# Mutating a minibinder against a DUF3263 domain-containing protein

The target is a DUF3263 domain-containing protein from Actinomycetota.

Target sequence: MTPSDGQARRVITERHQAMLEFERNFWTFDEPKESLIRARFQCSADEYYAELNDLLESPEAMEHDPLVVRRLQRQRLRRRRERLDTGTDAQGGTQR

Starting binder sequence: SEELERQIRKSVKFYVKDWKEDYPDLSEDEITPLVMEEVLYVYAKEEIDKEALEALIREVIRQ

This is the structural model for those sequences.
Amino acid sequence: MTPSDGQARRVITERHQAMLEFERNFWTFDEPKESLIRARFQCSADEYYAELNDLLESPEAMEHDPLVVRRLQRQRLRRRRERLDTGTDAQGGTQR
Amino acid sequence: SEELERQIRKSVKFYVKDWKEDYPDLSEDEITPLVMEEVLYVYAKEEIDKEALEALIREVIRQ
């Protein structure tokens, strides 16, 4: 049954839930994160992060685990800002 | 348990570093409750000694 009023994909998938749960505690394991990604999610690190980045835009992910999603969004914005500050603002920027 | 305590210490170190990188001007008093919330959320099913956790967080901040 497909809901006519937007109930499709209301529940975050088990895979996506596992990705968010992994992001809550990956540092507690001794193995490198990339090795754990390959073993648990059957994909490369690049594929994992591409999927994770898409997941961070999902309202369902935010509803499921807002603390993790907000932290990951902050980290992504910080990395984006650092790229801009070192490449663009250093040449054209003034005190703004 | 000792394993739980080891995991919590690793998590505290991770969250302290994370908050300092986002907000390098936050004081110890400002960082501590933010890390406390993260750790309690991750370990919500465990019985956590909050006074011991706070002391650990402050110890890690000072490193």

All structures and binding changes here are computed predictions, not experimental observations.

## Step 1: serine 11 to tyrosine and phenylalanine 14 to methionine

This pair of mutations in the binder's first helix scores below the starting design. Originally, Ser11 hydrogen-bonds to the target's Trp27 and rests against it, while Phe14 packs against target Phe26, Trp27 and Arg71. The variant has no reliable modelled placement, and either mutation could be responsible.

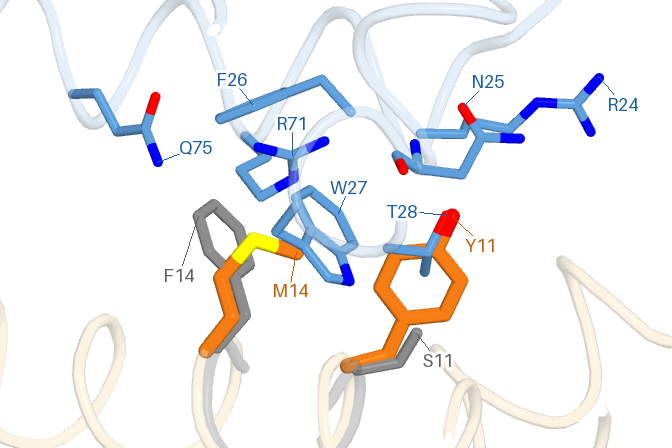
Serine 11 to tyrosine and phenylalanine 14 to methionine, overlaid on the earlier pose, with old side chains gray, new ones orange, and target residues including Phe26, Trp27 and Arg71 blue. Here and below, any dashes link polar atoms that lie close in one sampled model; some don't hold up in repeat predictions, and the text doesn't count them.

## Step 2: aspartate 18 to glutamate

Lengthening this binder side chain leaves predicted affinity about the same. Asp18, on the first helix, forms salt bridges with target Arg74 and Arg78, hydrogen-bonds to Gln75 and leans on Arg71. Glutamate keeps only the Gln75 and Arg78 interactions, but retaining a negative charge beside these arginines may be enough. Asp18 stays.

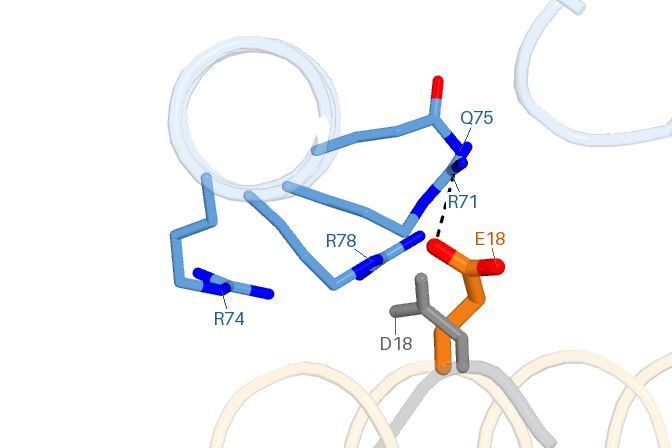
Aspartate 18 to glutamate, beside target Arg71, Arg74, Gln75 and Arg78.

## Step 3: tryptophan 19 to tyrosine

With tyrosine here, the binder ranks about level with the start. Trp19, on the first helix, lies against target Arg74, which the smaller ring only grazes. That packing seems to contribute little, and the mutation is not kept.

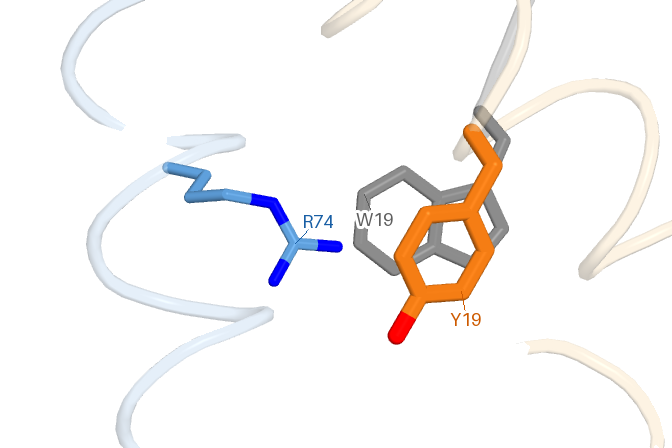
Tryptophan 19 to tyrosine, next to target Arg74.

## Step 4: phenylalanine 14 to arginine

Predicted affinity decreases with arginine at binder position 14. The ring that lay against target Phe26, Trp27 and Arg71 is gone, and no dependable bound arrangement emerges. A positive charge is probably a poor substitute between aromatic residues and another arginine.

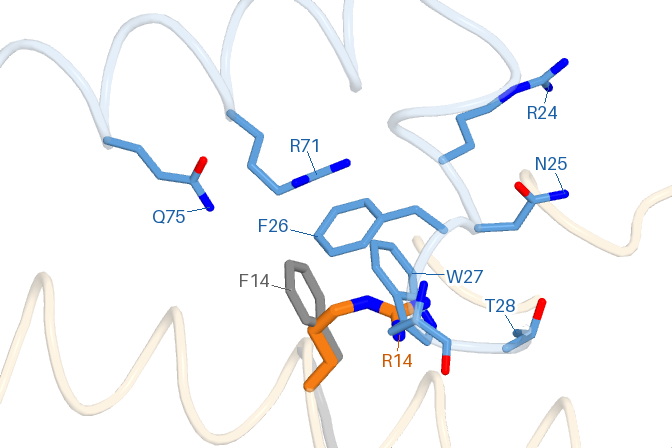
Phenylalanine 14 to arginine, overlaid on the earlier pose near target Phe26, Trp27 and Arg71.

## Step 5: tyrosine 15 to phenylalanine and aspartate 18 to glutamine

Together, these mutations score about the same as the start, and neither is carried forward. The binder's Phe15 packs against target Trp27 and Arg71 as the tyrosine did. Gln18 keeps the hydrogen bond to target Gln75 but loses the Arg71 packing and the salt bridges to Arg74 and Arg78, while binder Glu38 picks up a bridge to Arg74. The mutations could each be neutral, or their effects could cancel.

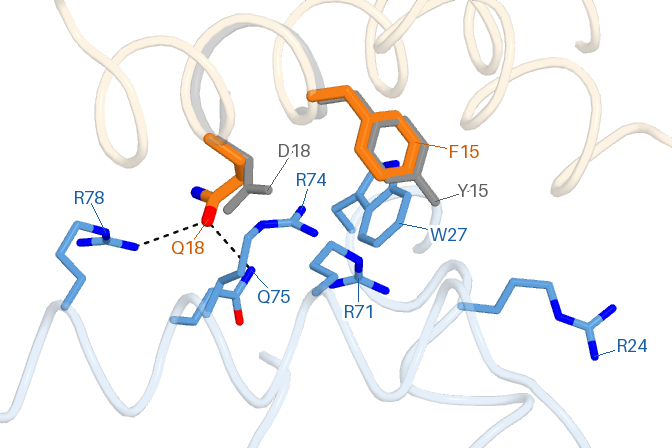
Tyrosine 15 to phenylalanine and aspartate 18 to glutamine, with target Trp27, Arg71, Arg74, Gln75 and Arg78.

## Step 6: serine 11 to glutamate

The glutamate variant ranks far lower than the start. It replaces the small binder hydroxyl that bonds to target Trp27, and its position on the target is uncertain. A longer, charged side chain may be hard to accommodate so close to the indole ring.

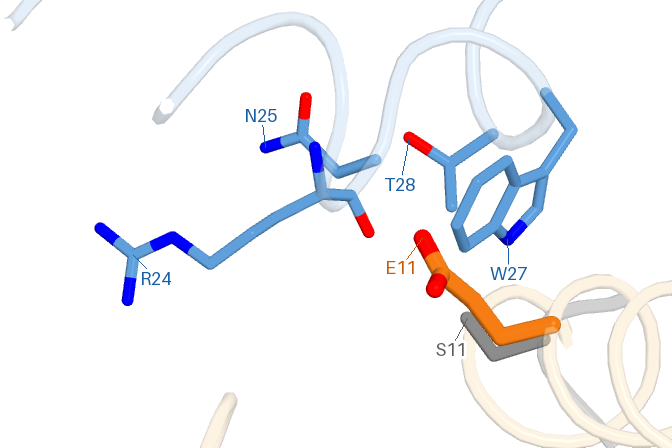
Serine 11 to glutamate, overlaid on the earlier pose near target Trp27 and Thr28.

## Step 7: serine 11 to isoleucine

Isoleucine at the same binder position also scores far below the start. It cannot make serine's side-chain hydrogen bond to target Trp27, and the modelled complex is again unreliable. Since isoleucine is uncharged, bulk or the missing bond is a likelier common explanation than charge.

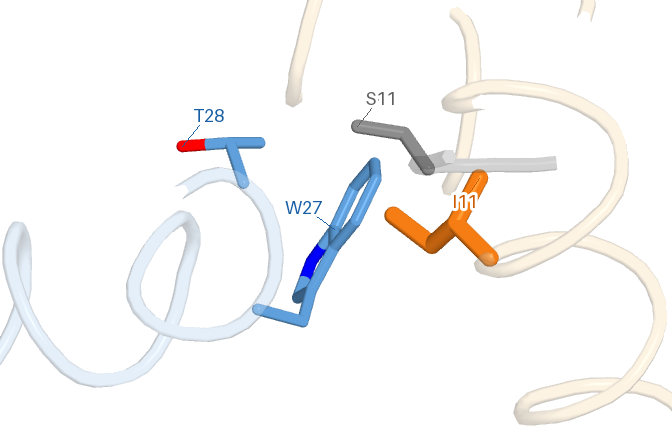
Serine 11 to isoleucine, beside target Trp27 and Thr28.

## Step 8: lysine 10 to phenylalanine

This mutation decreases predicted affinity. Lys10, on the binder's first helix, forms a salt bridge with Asp30 in a target loop. A neutral ring cannot replace that pairing, which may explain the drop, although the variant's own contacts are too uncertain to read.

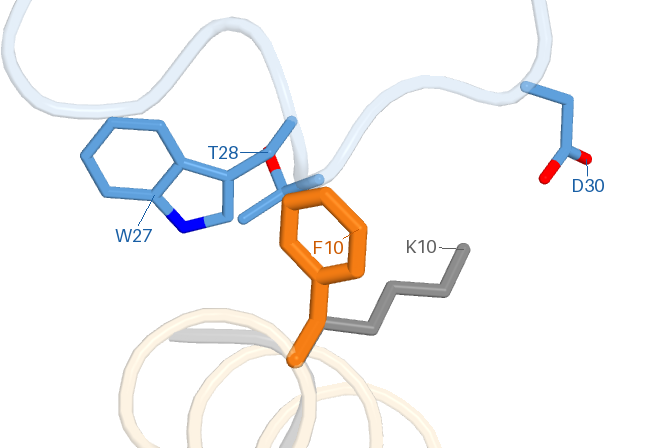
Lysine 10 to phenylalanine, overlaid on the earlier pose near target Trp27, Thr28 and Asp30.

## Step 9: glutamate 38 to glutamine and tyrosine 41 to histidine

These mutations in the binder's second helix score above the start, giving a new best design so far. Glu38 only brushes target Leu67, Arg71 and Arg74, and Gln38 only brushes Arg71. Tyr41 packs against target Arg24 and Leu67, whereas His41 keeps the Leu67 contact and hydrogen-bonds to Asp65.

A compact polar ring plausibly suits a spot with an acid beside a leucine. Still, the mutations arrive together, so neither can take the credit alone.

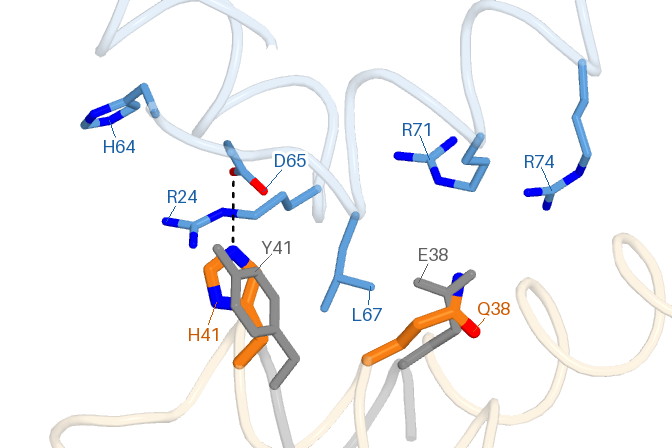
Glutamate 38 to glutamine and tyrosine 41 to histidine, with target Arg24, Asp65, Leu67, Arg71 and Arg74.

## Step 10: tyrosine 43 to histidine

Predicted affinity increases with histidine at this binder loop position, and it is kept alongside Gln38 and His41. Both old and new rings make only glancing contact with target Thr28, so the local contacts do not explain the gain.

Elsewhere, binder Tyr15 gains a hydrogen bond to target Arg71, the backbone of binder His41 bonds to target Arg24, and binder Val42 settles against target Trp27. The effect may be indirect, through a shift in how the binder sits.

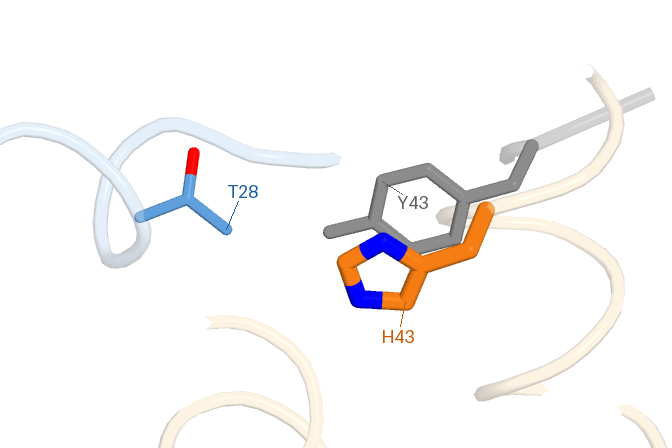
Tyrosine 43 to histidine, near target Thr28.

## Step 11: tyrosine 15 to phenylalanine

On its own, this mutation ranks far higher than the best design so far and is carried forward. The binder's ring still packs against target Trp27 and Arg71, although the hydrogen bond to Arg71 disappears. Binder Asp18 also gains a backbone hydrogen bond to target Arg78.

The site may favor a plain aromatic ring because taking a hydroxyl out of water can cost more than its bond repays. In step 5, the loss of Asp18 may have masked this benefit, though the surrounding binder also differed.

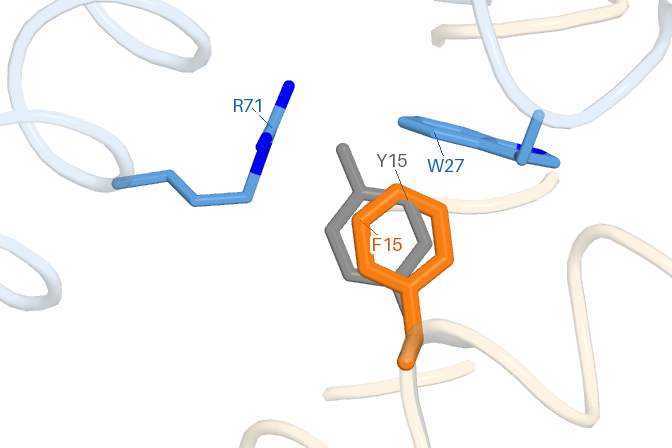
Tyrosine 15 to phenylalanine, beside target Trp27 and Arg71.

## Step 12: phenylalanine 15 to glutamine and histidine 41 to tyrosine

This combination scores far below the best design so far. The binder's Gln15 hardly reaches target Trp27 and Arg71, where phenylalanine packed. Tyr41 preserves histidine's contacts with target Arg24, Asp65 and Leu67. Binder Val42 gains a backbone hydrogen bond to target Arg24, and binder Glu37 loses its contact with target Leu67. Losing the ring at position 15 looks the likelier cause, but this step does not isolate it.

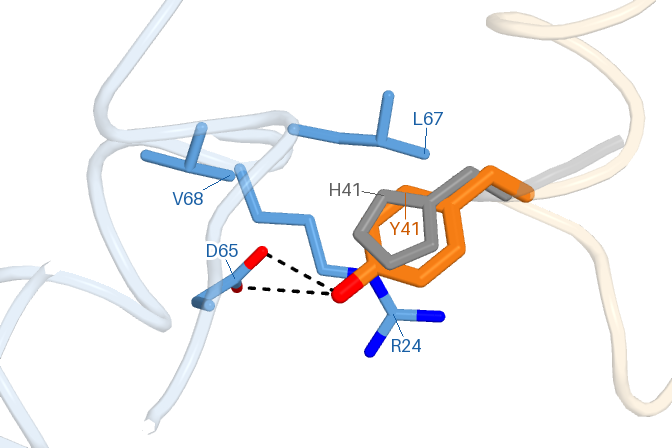
Histidine 41 to tyrosine, with target Arg24, Asp65, Leu67 and Val68.

## Step 13: phenylalanine 14 to leucine

Predicted affinity decreases sharply with leucine here. The binder's Phe14 contacts target Phe26, Trp27 and Arg71, while the variant cannot be placed with confidence. Hydrophobicity alone appears insufficient, and together with the arginine result this suggests a need for a broad, flat ring.

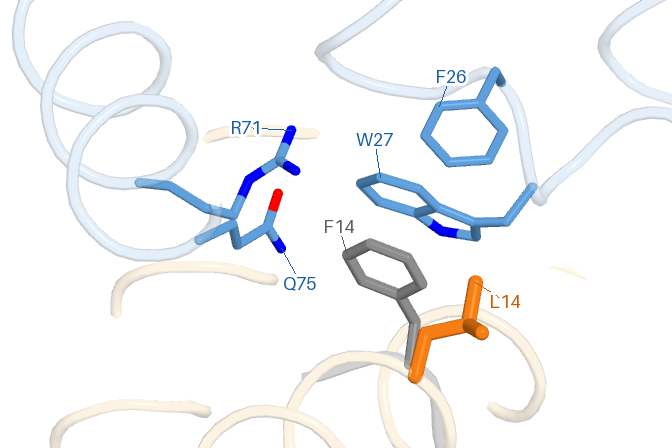
Phenylalanine 14 to leucine, overlaid on the earlier pose near target Phe26, Trp27 and Arg71.

## Step 14: valine 42 to aspartate

Aspartate at this position on the binder's second helix ranks far lower. Val42 offers a nonpolar surface to target Trp27, and the variant yields no trustworthy complex. The side chains are similar in size, so the likely problem is a charge pressed against the indole.

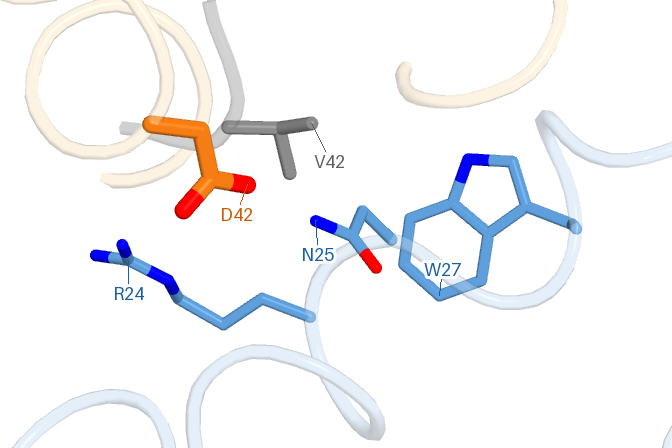
Valine 42 to aspartate, near target Arg24, Asn25 and Trp27.

## Step 15: alanine 44 to glutamate

This binder loop mutation leaves predicted affinity essentially unchanged and is not kept. Ala44 has no consistent target contact, whereas glutamate lies against target Arg24 and forms a salt bridge with it. The pairing may only just repay the cost of immobilizing and partly dehydrating flexible side chains.

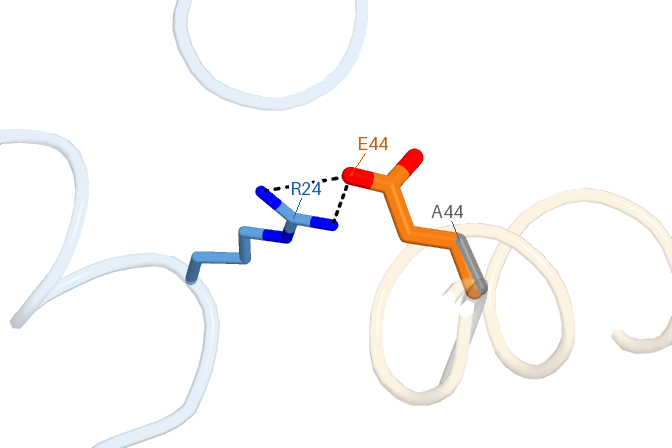
Alanine 44 to glutamate, beside target Arg24.

## Step 16: serine 11 to glutamine

With glutamine here, the binder scores far below the best design so far. Gln11 still rests against target Trp27 but lacks serine's hydrogen bond. Binder Lys10 also loses its salt bridge to target Asp30, and binder Phe14 loses contact with target Phe26. Extra bulk seems to disturb the seating of the helix, which would fit every larger residue tried at this position.

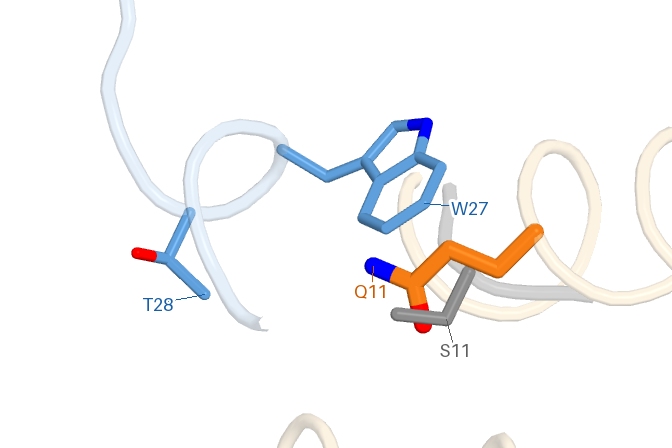
Serine 11 to glutamine, next to target Trp27 and Thr28.

## Step 17: lysine 10 to alanine and phenylalanine 14 to valine

Shrinking both binder side chains greatly decreases predicted affinity. It removes the charge that pairs with target Asp30 and the ring that meets target Phe26, Trp27 and Arg71, leaving the bound arrangement unresolved. Both positions were sensitive to single mutations, so both may contribute.

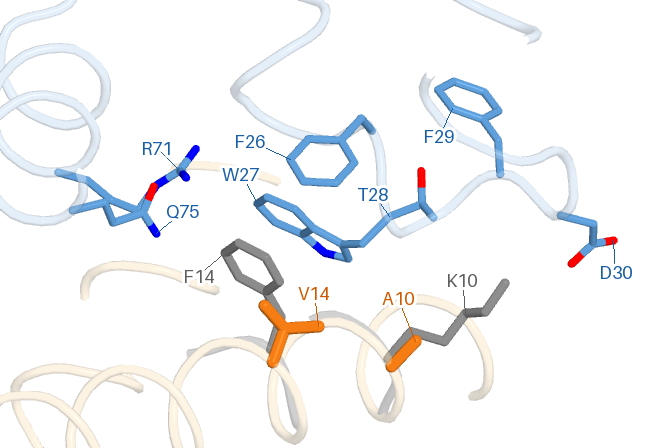
Lysine 10 to alanine and phenylalanine 14 to valine, overlaid on the earlier pose near target Phe26, Trp27, Asp30 and Arg71.

## Step 18: aspartate 18 to alanine and glutamine 38 to leucine

The double mutant ranks far lower than the best design so far. Binder Asp18 bridges to target Arg74 and Arg78 and hydrogen-bonds to Gln75, while binder Gln38 merely skims target Arg71 and Arg74. The new contacts cannot be assigned reliably. Unlike glutamate and glutamine, alanine offers no polar side chain at position 18, which could explain the drop, but Leu38 may share the blame.

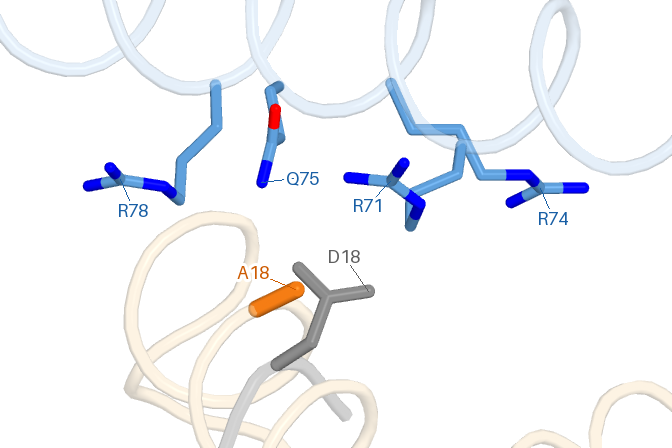
Aspartate 18 to alanine, with target Arg71, Arg74, Gln75 and Arg78.

## Step 19: tryptophan 19 to tyrosine

Repeated on the best design so far, this mutation again scores about the same. The binder's packing against target Arg74 dwindles to a light touch, as in step 3, suggesting that the larger ring is dispensable. Trp19 stays.

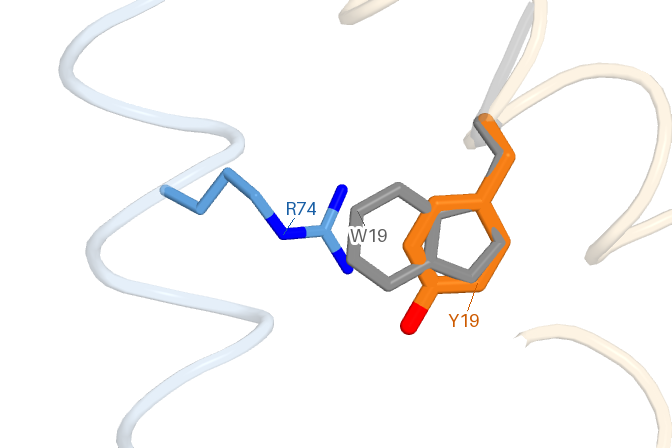
Tryptophan 19 to tyrosine, beside target Arg74.

## The final design and what the predictions favor

The best design overall comes from step 11 and ranks far higher than the start. It carries tyrosine 15 to phenylalanine, glutamate 38 to glutamine, tyrosine 41 to histidine and tyrosine 43 to histidine.

Final binder sequence: SEELERQIRKSVKFFVKDWKEDYPDLSEDEITPLVMEQVLHVHAKEEIDKEALEALIREVIRQ

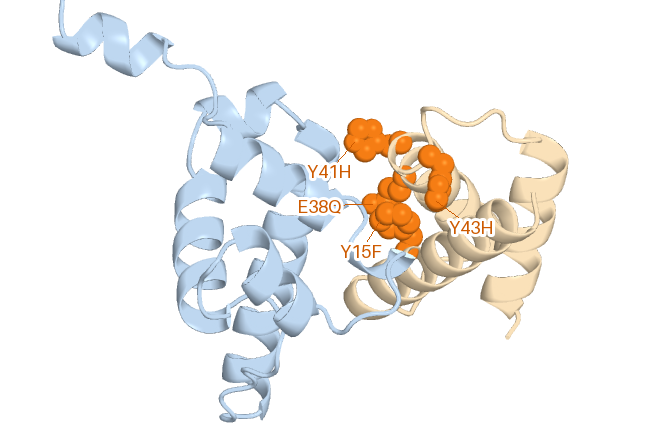
The whole final complex, with the target pale blue, the binder pale orange and the side chains that differ from the start as orange spheres.

The predictions favor a close fit around the target's Trp27 and Arg71. On the binder, that means a small hydrogen-bonding serine at position 11, phenylalanines at 14 and 15, and a nonpolar valine at 42.

Around this core, they favor complementary charges. Binder Lys10, joined by Arg6 in the final model, pairs with target Asp30. Binder Asp18, Glu21 and Asp22 face the target's cluster of Arg74, Arg78 and Arg81, although of these acids only Asp18 is varied. Histidine at binder position 41, together with glutamine at 38, is favored near target Asp65 and Leu67, and histidine at binder position 43 seems to help indirectly.

Binder positions 19 and 44 tolerate the mutations tried, so a contact gained or lost need not change predicted affinity. The changes the predictions argue against are added bulk at binder position 11, loss of the ring at 14 and probably 15, an acid at 42, removal of the positive charge at 10 and, less certainly, a nonpolar residue at 18.